Side-chain swaps in an antibody against a DHHA1 domain-containing protein

The target, a DHHA1 domain-containing protein from Chloroflexota: MKHFSIGARDYQKWNGRLIWTTLSLEDRHKIGYPGRDDADLVNVLSSVEDMDVCVIFIEQSDGTVKVSWRAKLGFDVSAVAIQFEGGGHKPAAGATIQGQLDSVKEDVLKATRKLL

The starting antibody Fv: VH: EVKLEESGGGLVQPGGSMKLSCVASRFTFSTSTMNWVRQSPEKGLEWVAQIQSKAKNYATHYAESVKGRFTISRDDSKSSVYLQMNNLRAEDTGIYYCTGPDFINWGQGTLVTVSA VL: DIVMTQAAPSVPVTPGESVSISCRSSKSLLDDYGFNELYWFLQRPGQSPQLLIYRASDRLSGVPDRFSGSGSGTAFTLRISRVEAEDVGVYYCMQDYQAPYTFGAGTKLELK

Predicted starting complex, target first:
Amino acid sequence: MKHFSIGARDYQKWNGRLIWTTLSLEDRHKIGYPGRDDADLVNVLSSVEDMDVCVIFIEQSDGTVKVSWRAKLGFDVSAVAIQFEGGGHKPAAGATIQGQLDSVKEDVLKATRKLL
Amino acid sequence: EVKLEESGGGLVQPGGSMKLSCVASRFTFSTSTMNWVRQSPEKGLEWVAQIQSKAKNYATHYAESVKGRFTISRDDSKSSVYLQMNNLRAEDTGIYYCTGPDFINWGQGTLVTVSA
Amino acid sequence: DIVMTQAAPSVPVTPGESVSISCRSSKSLLDDYGFNELYWFLQRPGQSPQLLIYRASDRLSGVPDRFSGSGSGTAFTLRISRVEAEDVGVYYCMQDYQAPYTFGAGTKLELK
Repeated sequence: MKHFSIGARDYQKWNGRLIWTTLSLEDRHKIGYPGRDDADLVNVLSSVEDMDVCVIFIEQSDGTVKVSWRAKLGFDVSAVAIQFEGGGHKPAAGATIQGQLDSVKEDVLKATRKLL
Repeated sequence: EVKLEESGGGLVQPGGSMKLSCVASRFTFSTSTMNWVRQSPEKGLEWVAQIQSKAKNYATHYAESVKGRFTISRDDSKSSVYLQMNNLRAEDTGIYYCTGPDFINWGQGTLVTVSA
Repeated sequence: DIVMTQAAPSVPVTPGESVSISCRSSKSLLDDYGFNELYWFLQRPGQSPQLLIYRASDRLSGVPDRFSGSGSGTAFTLRISRVEAEDVGVYYCMQDYQAPYTFGAGTKLELK
């Protein structure tokens, strides 16, 4: 899996069309204000020219992972979020998923790739 | 490149029936919302019907002018969307376009003429 | 139903000029997520409609940057800078804020 950088954040890519990044509890502590940094991260990833869908995984202290999807026109990320008891609309959706960051990431990415 | 190809149009008498087909290629059809849009000199562009993906339970929506007479359906295994048109009227005359999600992709259209 | 109004049925233009095409909706198109659900299409003679702008101001990939959209709520504008011969055709606005989705009557861009 290749690692790429944009701004101060690393992200990963699949098939040239799906990108994602994670924000662990350690990352959130280091940042100090995860809500604002969350919004900045979404904007940064959404600016990558060669992506159709992006996903952000934010580890929570209560043992859940908050997942945010964004998509270019023509893709309905709410159709994926529904599978994880989340929701939203075509270009932007979210879910809060019980589990460890790595396990949630694997499950979400598998389901998200089916959009592409 | 994405292709949508409509077929099934032609000449039909008022009160008659006709079934249009649209075959999609080179995009992920099964997760995409599909639409029919028609065009006539008298009414311009008119959205006709929509069918959502399996994740949205194949929900359908219709323009009021066609409710009860037209039925949109899809076959994901054939990447095809259909429009069954019953009890046709002169005002149904026009070019019928199949469109992909968010109206990004349009077919070339198929002409339906309802005339005595 | 949401009525989409394009007041000008045609706009004459000289190549190289800039033009604006207006569209108004009978109801606000600003959704709960902050998006204006407004599209602009070009239909060139003999062709199917082609999407140019979505969400009032977002240009579809591959559309030249001389096309720009603006506006919010009930009033929207498509601006075409440095008009080229290939820009000739009929421009339609459309809303998908609520079904039934509705189009404007179109504005024809004609060379003088």

The site spans target loop residues Leu73 to Asp76 and Gly88 to Pro91, helical Ser78, Ala79 and Ile82, and the end of the sequence, Lys114 to Leu116. Every structure and outcome here is a computer prediction, with no binding measured. Antibody residues are numbered sequentially along each chain. The starting design cannot be placed reliably on the target.

1. What happens with heavy-chain T28V plus light-chain Y33D and L60I? The variant ranks worse. These swaps in CDR-H1, CDR-L1 and CDR-L2 leave the antibody's placement uncertain, so there are no trustworthy contacts to explain why.

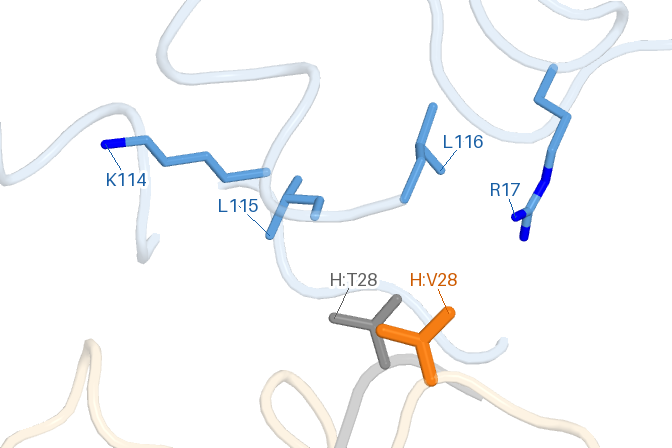
Heavy-chain T28V, with the old side chain gray, the new one orange, and target Arg17, Lys114, Leu115 and Leu116 blue. Each close-up shows one of several predicted models, with close polar atoms joined by dashes; only those that persist from model to model count as bonds in the text.

2. How do heavy-chain T31I and light-chain L60V fare? They are predicted to diminish binding. Again no dependable pose emerges, leaving the cause open, and the starting design stays.

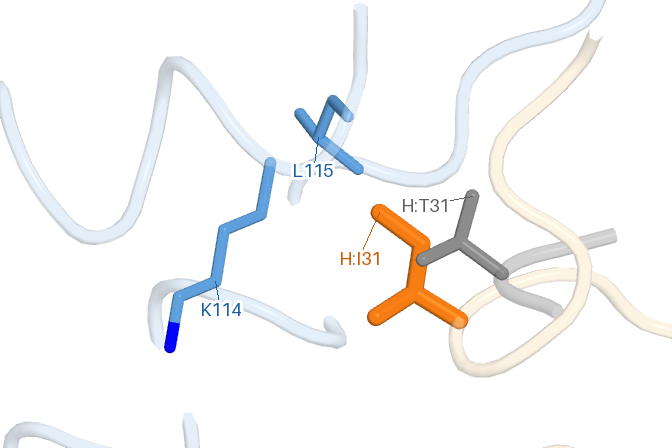
Heavy-chain T31I with target Lys114 and Leu115.

3. What about heavy-chain T28S and K56Y? Predicted affinity rises, and both are carried forward. A pose now appears: Ser28 in CDR-H1 hydrogen-bonds to the backbone of target Lys114 and touches Leu115 and Leu116. Tyr56 in CDR-H2 hydrogen-bonds to target Asp76 and Ser78 while resting against Asp76, Ala79 and Ile82. A ring with a hydroxyl plausibly suits that partly polar patch, though the swaps share the credit.

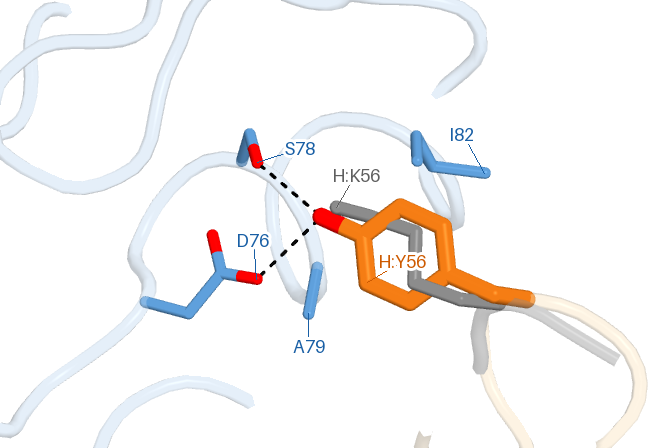
Heavy-chain K56Y with target Asp76, Ser78, Ala79 and Ile82.

4. Where do heavy-chain A55T and light-chain F35Y lead? To a large predicted loss against the best design so far. Heavy-chain Ala55 sits against target Ala79, and light-chain Phe35 against His89 and Pro91, but the variant has no reliable pose. Both swaps add bulk and a hydroxyl, which either contact might struggle to accommodate.

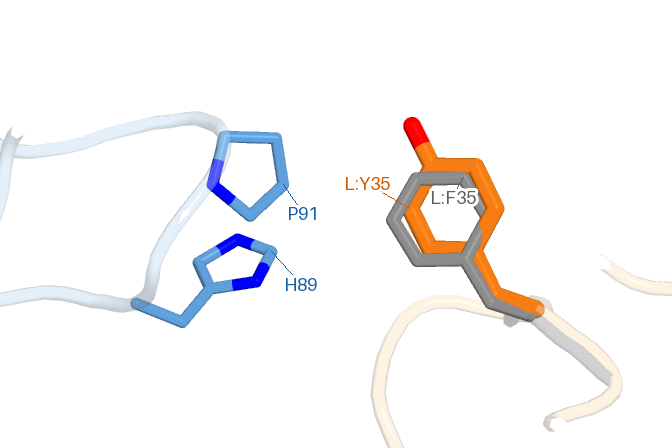
Light-chain F35Y, laid onto the earlier pose, with target His89 and Pro91.

5. What does light-chain Y54K do? Predicted affinity falls sharply. This framework tyrosine leans on target Leu73, and with lysine the placement becomes uncertain. A long, charged side chain is probably a poor neighbor for that hydrophobic residue.

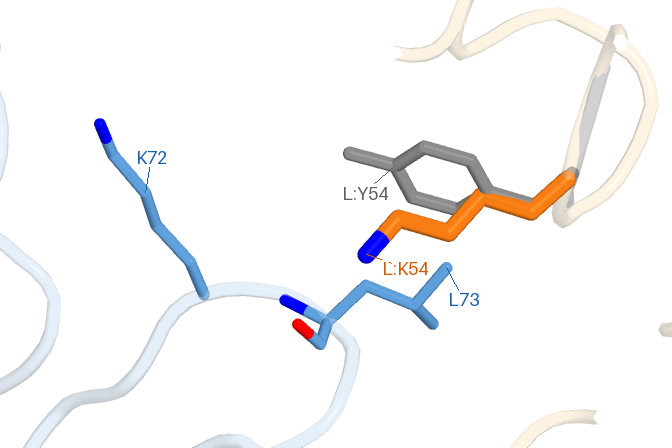
Light-chain Y54K, laid onto the earlier pose, with target Lys72 and Leu73.

6. What does light-chain Y54G do? It brings a large predicted gain and joins the best design so far. Glycine only grazes target Leu73, but other light-chain residues engage: Tyr33 meets target Gly88, Asp58 meets Leu73, and Asp96 forms a salt bridge with Lys90. Removing the side chain may let the light chain settle closer, which neither tyrosine nor lysine would allow.

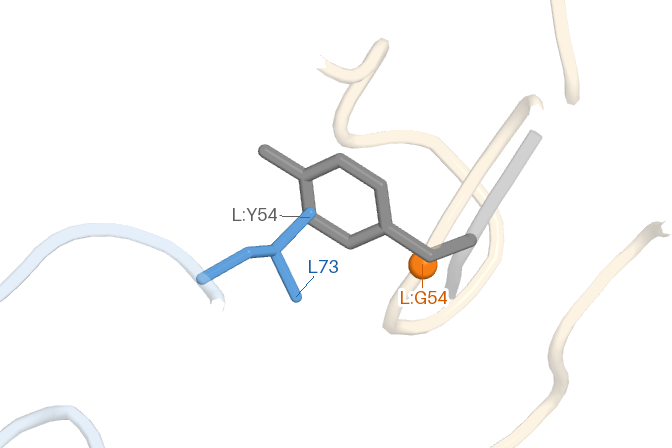
Light-chain Y54G with target Leu73.

7. How does heavy-chain T31A compare? It ranks about the same and is not adopted. Threonine touches target Lys114 and Leu115, whereas alanine reaches only Leu115, suggesting that the Lys114 contact adds little.

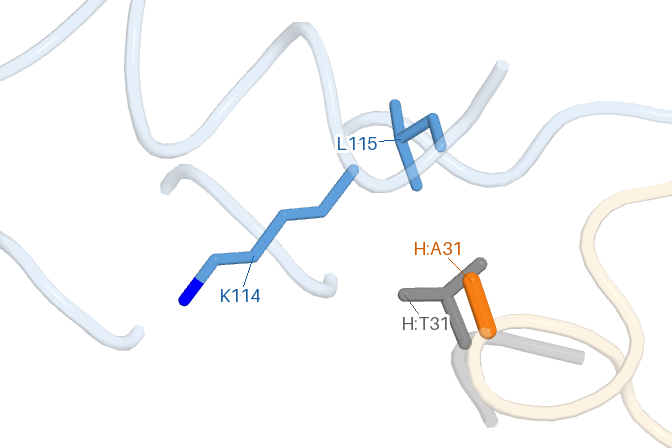
Heavy-chain T31A with target Lys114 and Leu115.

8. And light-chain F35Q? Predicted affinity hardly moves, so phenylalanine stays. Its ring lies against target His89 and Pro91, which glutamine merely brushes. An aromatic ring appears dispensable at this CDR-L1 position.

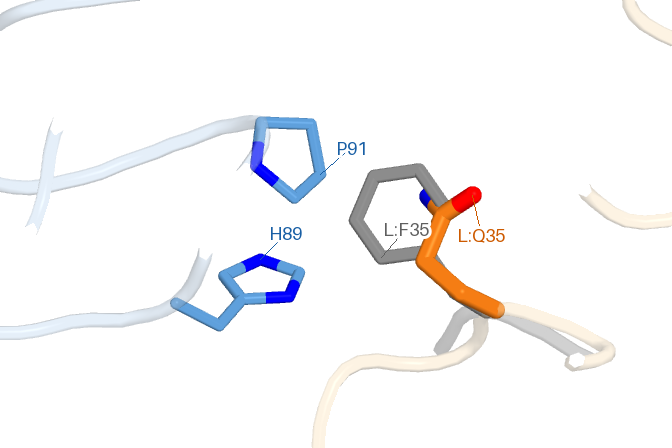
Light-chain F35Q with target His89 and Pro91.

9. What comes of heavy-chain Y56L? Predicted affinity decreases. Leucine keeps only the contact with target Ala79, giving up Ile82 and the hydrogen bonds to Asp76 and Ser78. New contacts, from heavy-chain Ser28 to the target's Leu115 backbone and light-chain Tyr39 to Leu73, apparently cannot compensate. Hydrophobicity alone seems insufficient here.

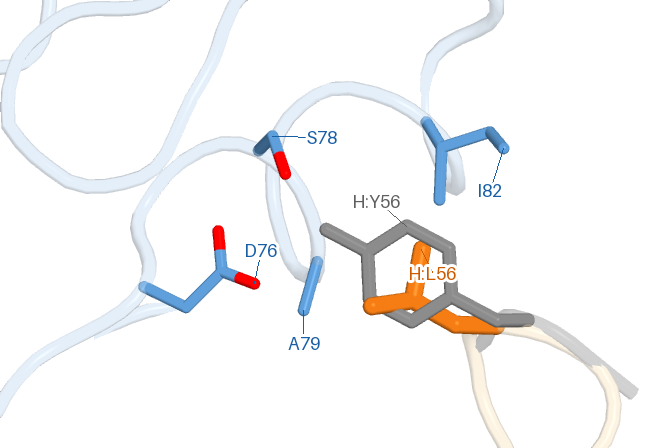
Heavy-chain Y56L with target Asp76, Ser78, Ala79 and Ile82.

10. How does heavy-chain I104H turn out? It ranks worse. Isoleucine in CDR-H3 nestles against target Leu73, while histidine touches Gly74 instead. Losing that nonpolar pairing is the likely cost, even though heavy-chain Ser28 gains hydrogen bonds to the backbone of target Leu115 and Leu116.

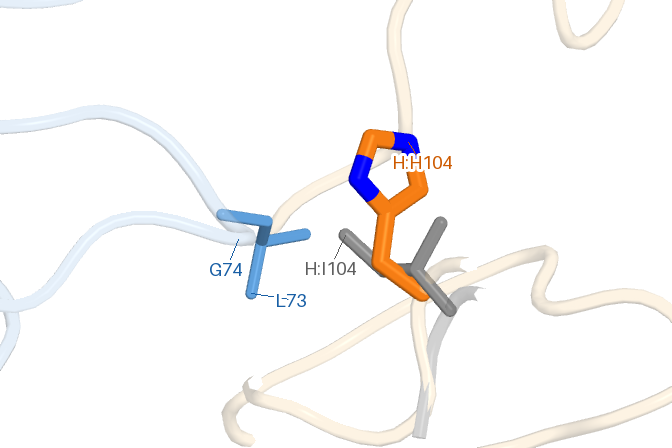
Heavy-chain I104H with target Leu73 and Gly74.

11. What follows from heavy-chain D102I with light-chain Y33T? A steep predicted loss, and the pose becomes unreliable. Heavy-chain Asp102 contacts target Leu73 and Gly74, hydrogen-bonds to the Gly74 backbone and forms a salt bridge with Lys90. Isoleucine's side chain can make neither polar link, so it is a plausible cause. However, the light-chain ring that meets target Gly88 and His89 disappears too.

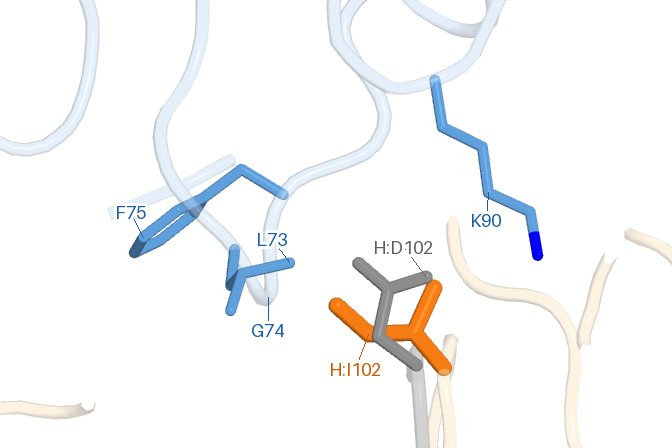
Heavy-chain D102I with target Leu73, Gly74, Phe75 and Lys90.

12. What is the effect of light-chain Y33E? The ranking is essentially level, and tyrosine stays. Glutamate loses target Gly88 but still touches His89, which gains a hydrogen bond from light-chain Asp32. This tolerance hints that heavy-chain D102I was the costlier swap in variant 11, although threonine may behave differently from glutamate.

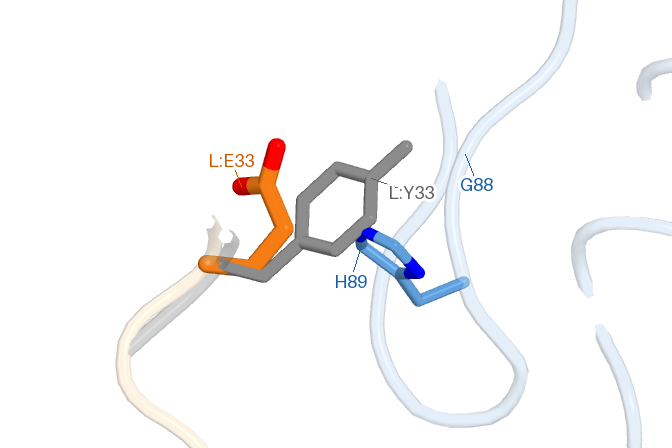
Light-chain Y33E with target Gly88 and His89.

13. What about heavy-chain T31V with light-chain D31N and Y33F? Predicted affinity holds steady, and none is kept. Heavy-chain Val31 preserves the contacts with target Lys114 and Leu115. On the light chain, Phe33 still meets target Gly88 and His89, and Asn31 skims His89 as aspartate does. Neither lost hydroxyl nor the lost charge seems essential.

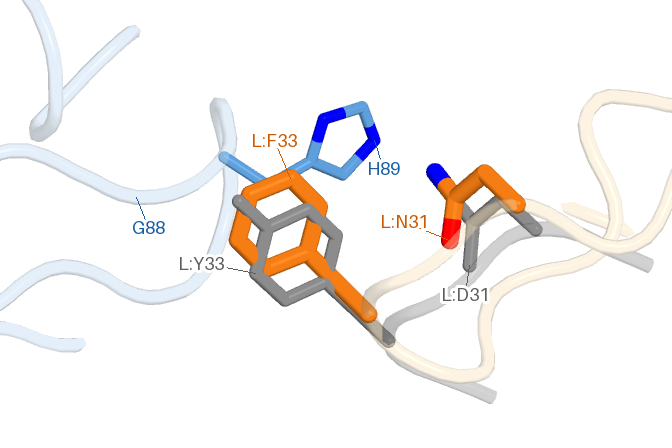
Light-chain Y33F and D31N with target Gly88 and His89.

14. How do heavy-chain Y56Q and light-chain F35D do together? They are predicted to diminish binding. Heavy-chain Gln56 keeps a hydrogen bond to target Asp76 but loses Ser78, Ala79 and Ile82. Light-chain Asp35 trades contact with target His89 and Pro91 for a hydrogen bond to His89. Polar links may be poor substitutes for the rings' coverage, though the two effects cannot be separated.

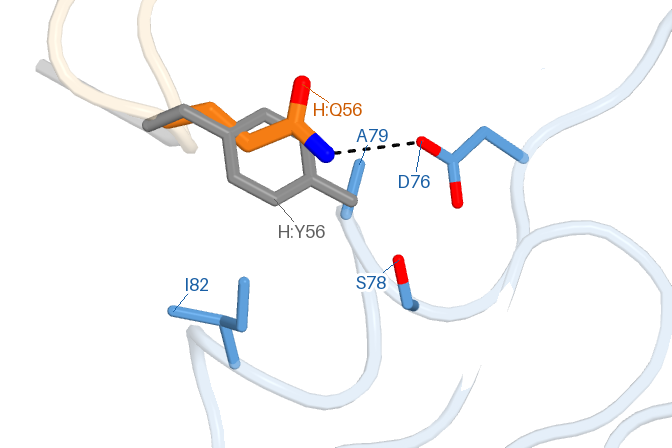
Heavy-chain Y56Q with target Asp76, Ser78, Ala79 and Ile82.

15. And heavy-chain Y56M with I104T? Predicted affinity falls. Methionine touches only target Ser78 and makes neither of tyrosine's hydrogen bonds. Threonine still reaches target Leu73, but offers less nonpolar surface than isoleucine. Either could contribute, since other swaps at each position also rank worse alone.

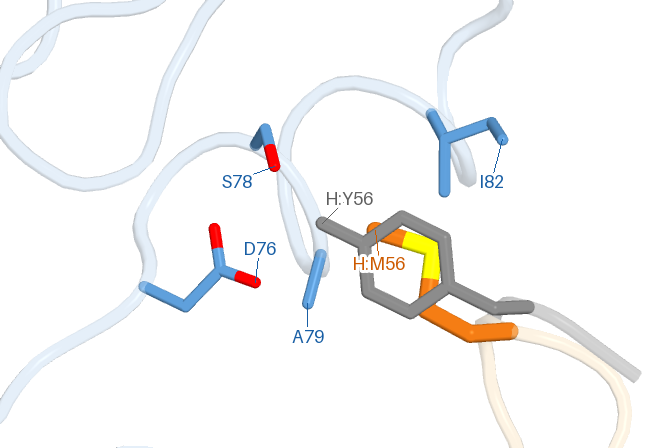
Heavy-chain Y56M with target Asp76, Ser78, Ala79 and Ile82.

16. Where do heavy-chain S28Y and T31Q plus light-chain F35Y land? The variant ranks worse. Heavy-chain Tyr28 touches target Lys114 but loses serine's backbone hydrogen bond and its Leu115 contact. Heavy-chain Gln31 and light-chain Tyr35 keep their predecessors' partners, making position 28 the likeliest cause. The pose survives F35Y here, casting some suspicion on heavy-chain A55T in variant 4.

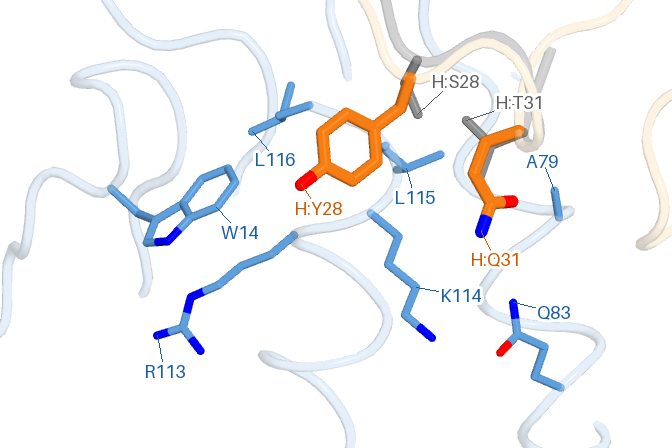
Heavy-chain T31Q and S28Y with nearby target residues, including Arg113, Lys114, Leu115 and Leu116.

17. What happens with heavy-chain T31A and P101L plus light-chain F35L? Predicted affinity increases, and all three are kept. In CDR-H3, proline touches only target Gly74, whereas leucine also reaches Phe75, Asp76 and Lys90. Light-chain Leu35 retains target His89 and Pro91, while heavy-chain Ala31 keeps only Leu115. Heavy-chain Ser28 gains a hydrogen bond to that residue's backbone, and light-chain Tyr33 no longer lies snugly against target Gly88. With T31A neutral alone, the broader reach of P101L is an appealing explanation, but no variant isolates it.

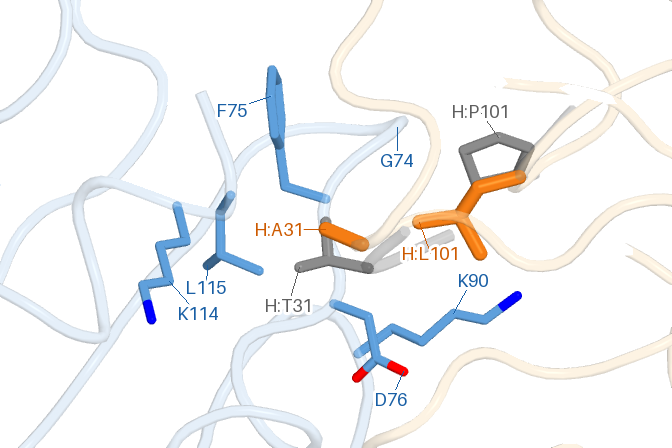
Heavy-chain P101L and T31A with target Gly74, Phe75, Asp76, Lys90, Lys114 and Leu115.

Variant 17 is the overall best, carrying heavy-chain T28S, T31A, K56Y and P101L with light-chain F35L and Y54G. It ranks far better than the start, although its predicted interface is only moderately confident.

Its sequence: VH: EVKLEESGGGLVQPGGSMKLSCVASRFSFSASTMNWVRQSPEKGLEWVAQIQSKAYNYATHYAESVKGRFTISRDDSKSSVYLQMNNLRAEDTGIYYCTGLDFINWGQGTLVTVSA VL: DIVMTQAAPSVPVTPGESVSISCRSSKSLLDDYGLNELYWFLQRPGQSPQLLIGRASDRLSGVPDRFSGSGSGTAFTLRISRVEAEDVGVYYCMQDYQAPYTFGAGTKLELK

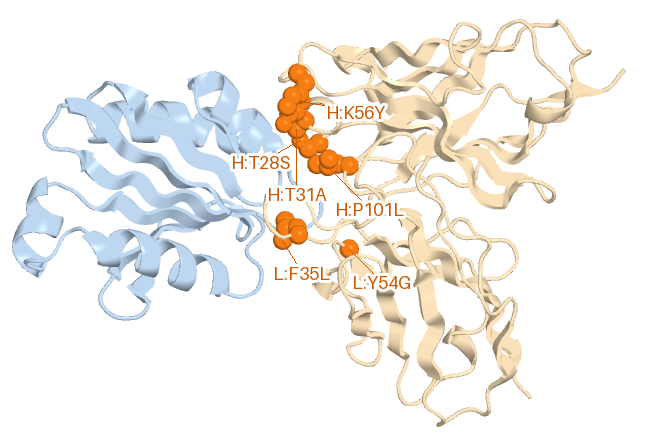
The final complex, with the target pale blue, the antibody pale orange and side chains that differ from the start as orange spheres.

So what does this target want? On the heavy chain, the predictions favor tyrosine at 56, combining hydrogen bonds to target Asp76 and Ser78 with coverage of Ala79 and Ile82, and a small alanine beside it at 55. They favor serine at 28 for the backbone of target Lys114 and Leu115, and nonpolar residues at 101 and 104 along the target's Leu73 to Asp76 loop. Acidic heavy-chain Asp102 and light-chain Asp96 pair with target Lys90, though light-chain Arg55, which touches Leu73 and Pro91, leaves a like charge nearby.

Light-chain 54 ranks best as glycine, while heavy-chain 31 and light-chain 33 and 35 are more forgiving. The predictions argue against lysine at light-chain 54, histidine at heavy-chain 104 and replacing heavy-chain Tyr56. On the weaker evidence of combined swaps, they also discourage enlarging heavy-chain 28 or 55 and removing the charge at heavy-chain 102.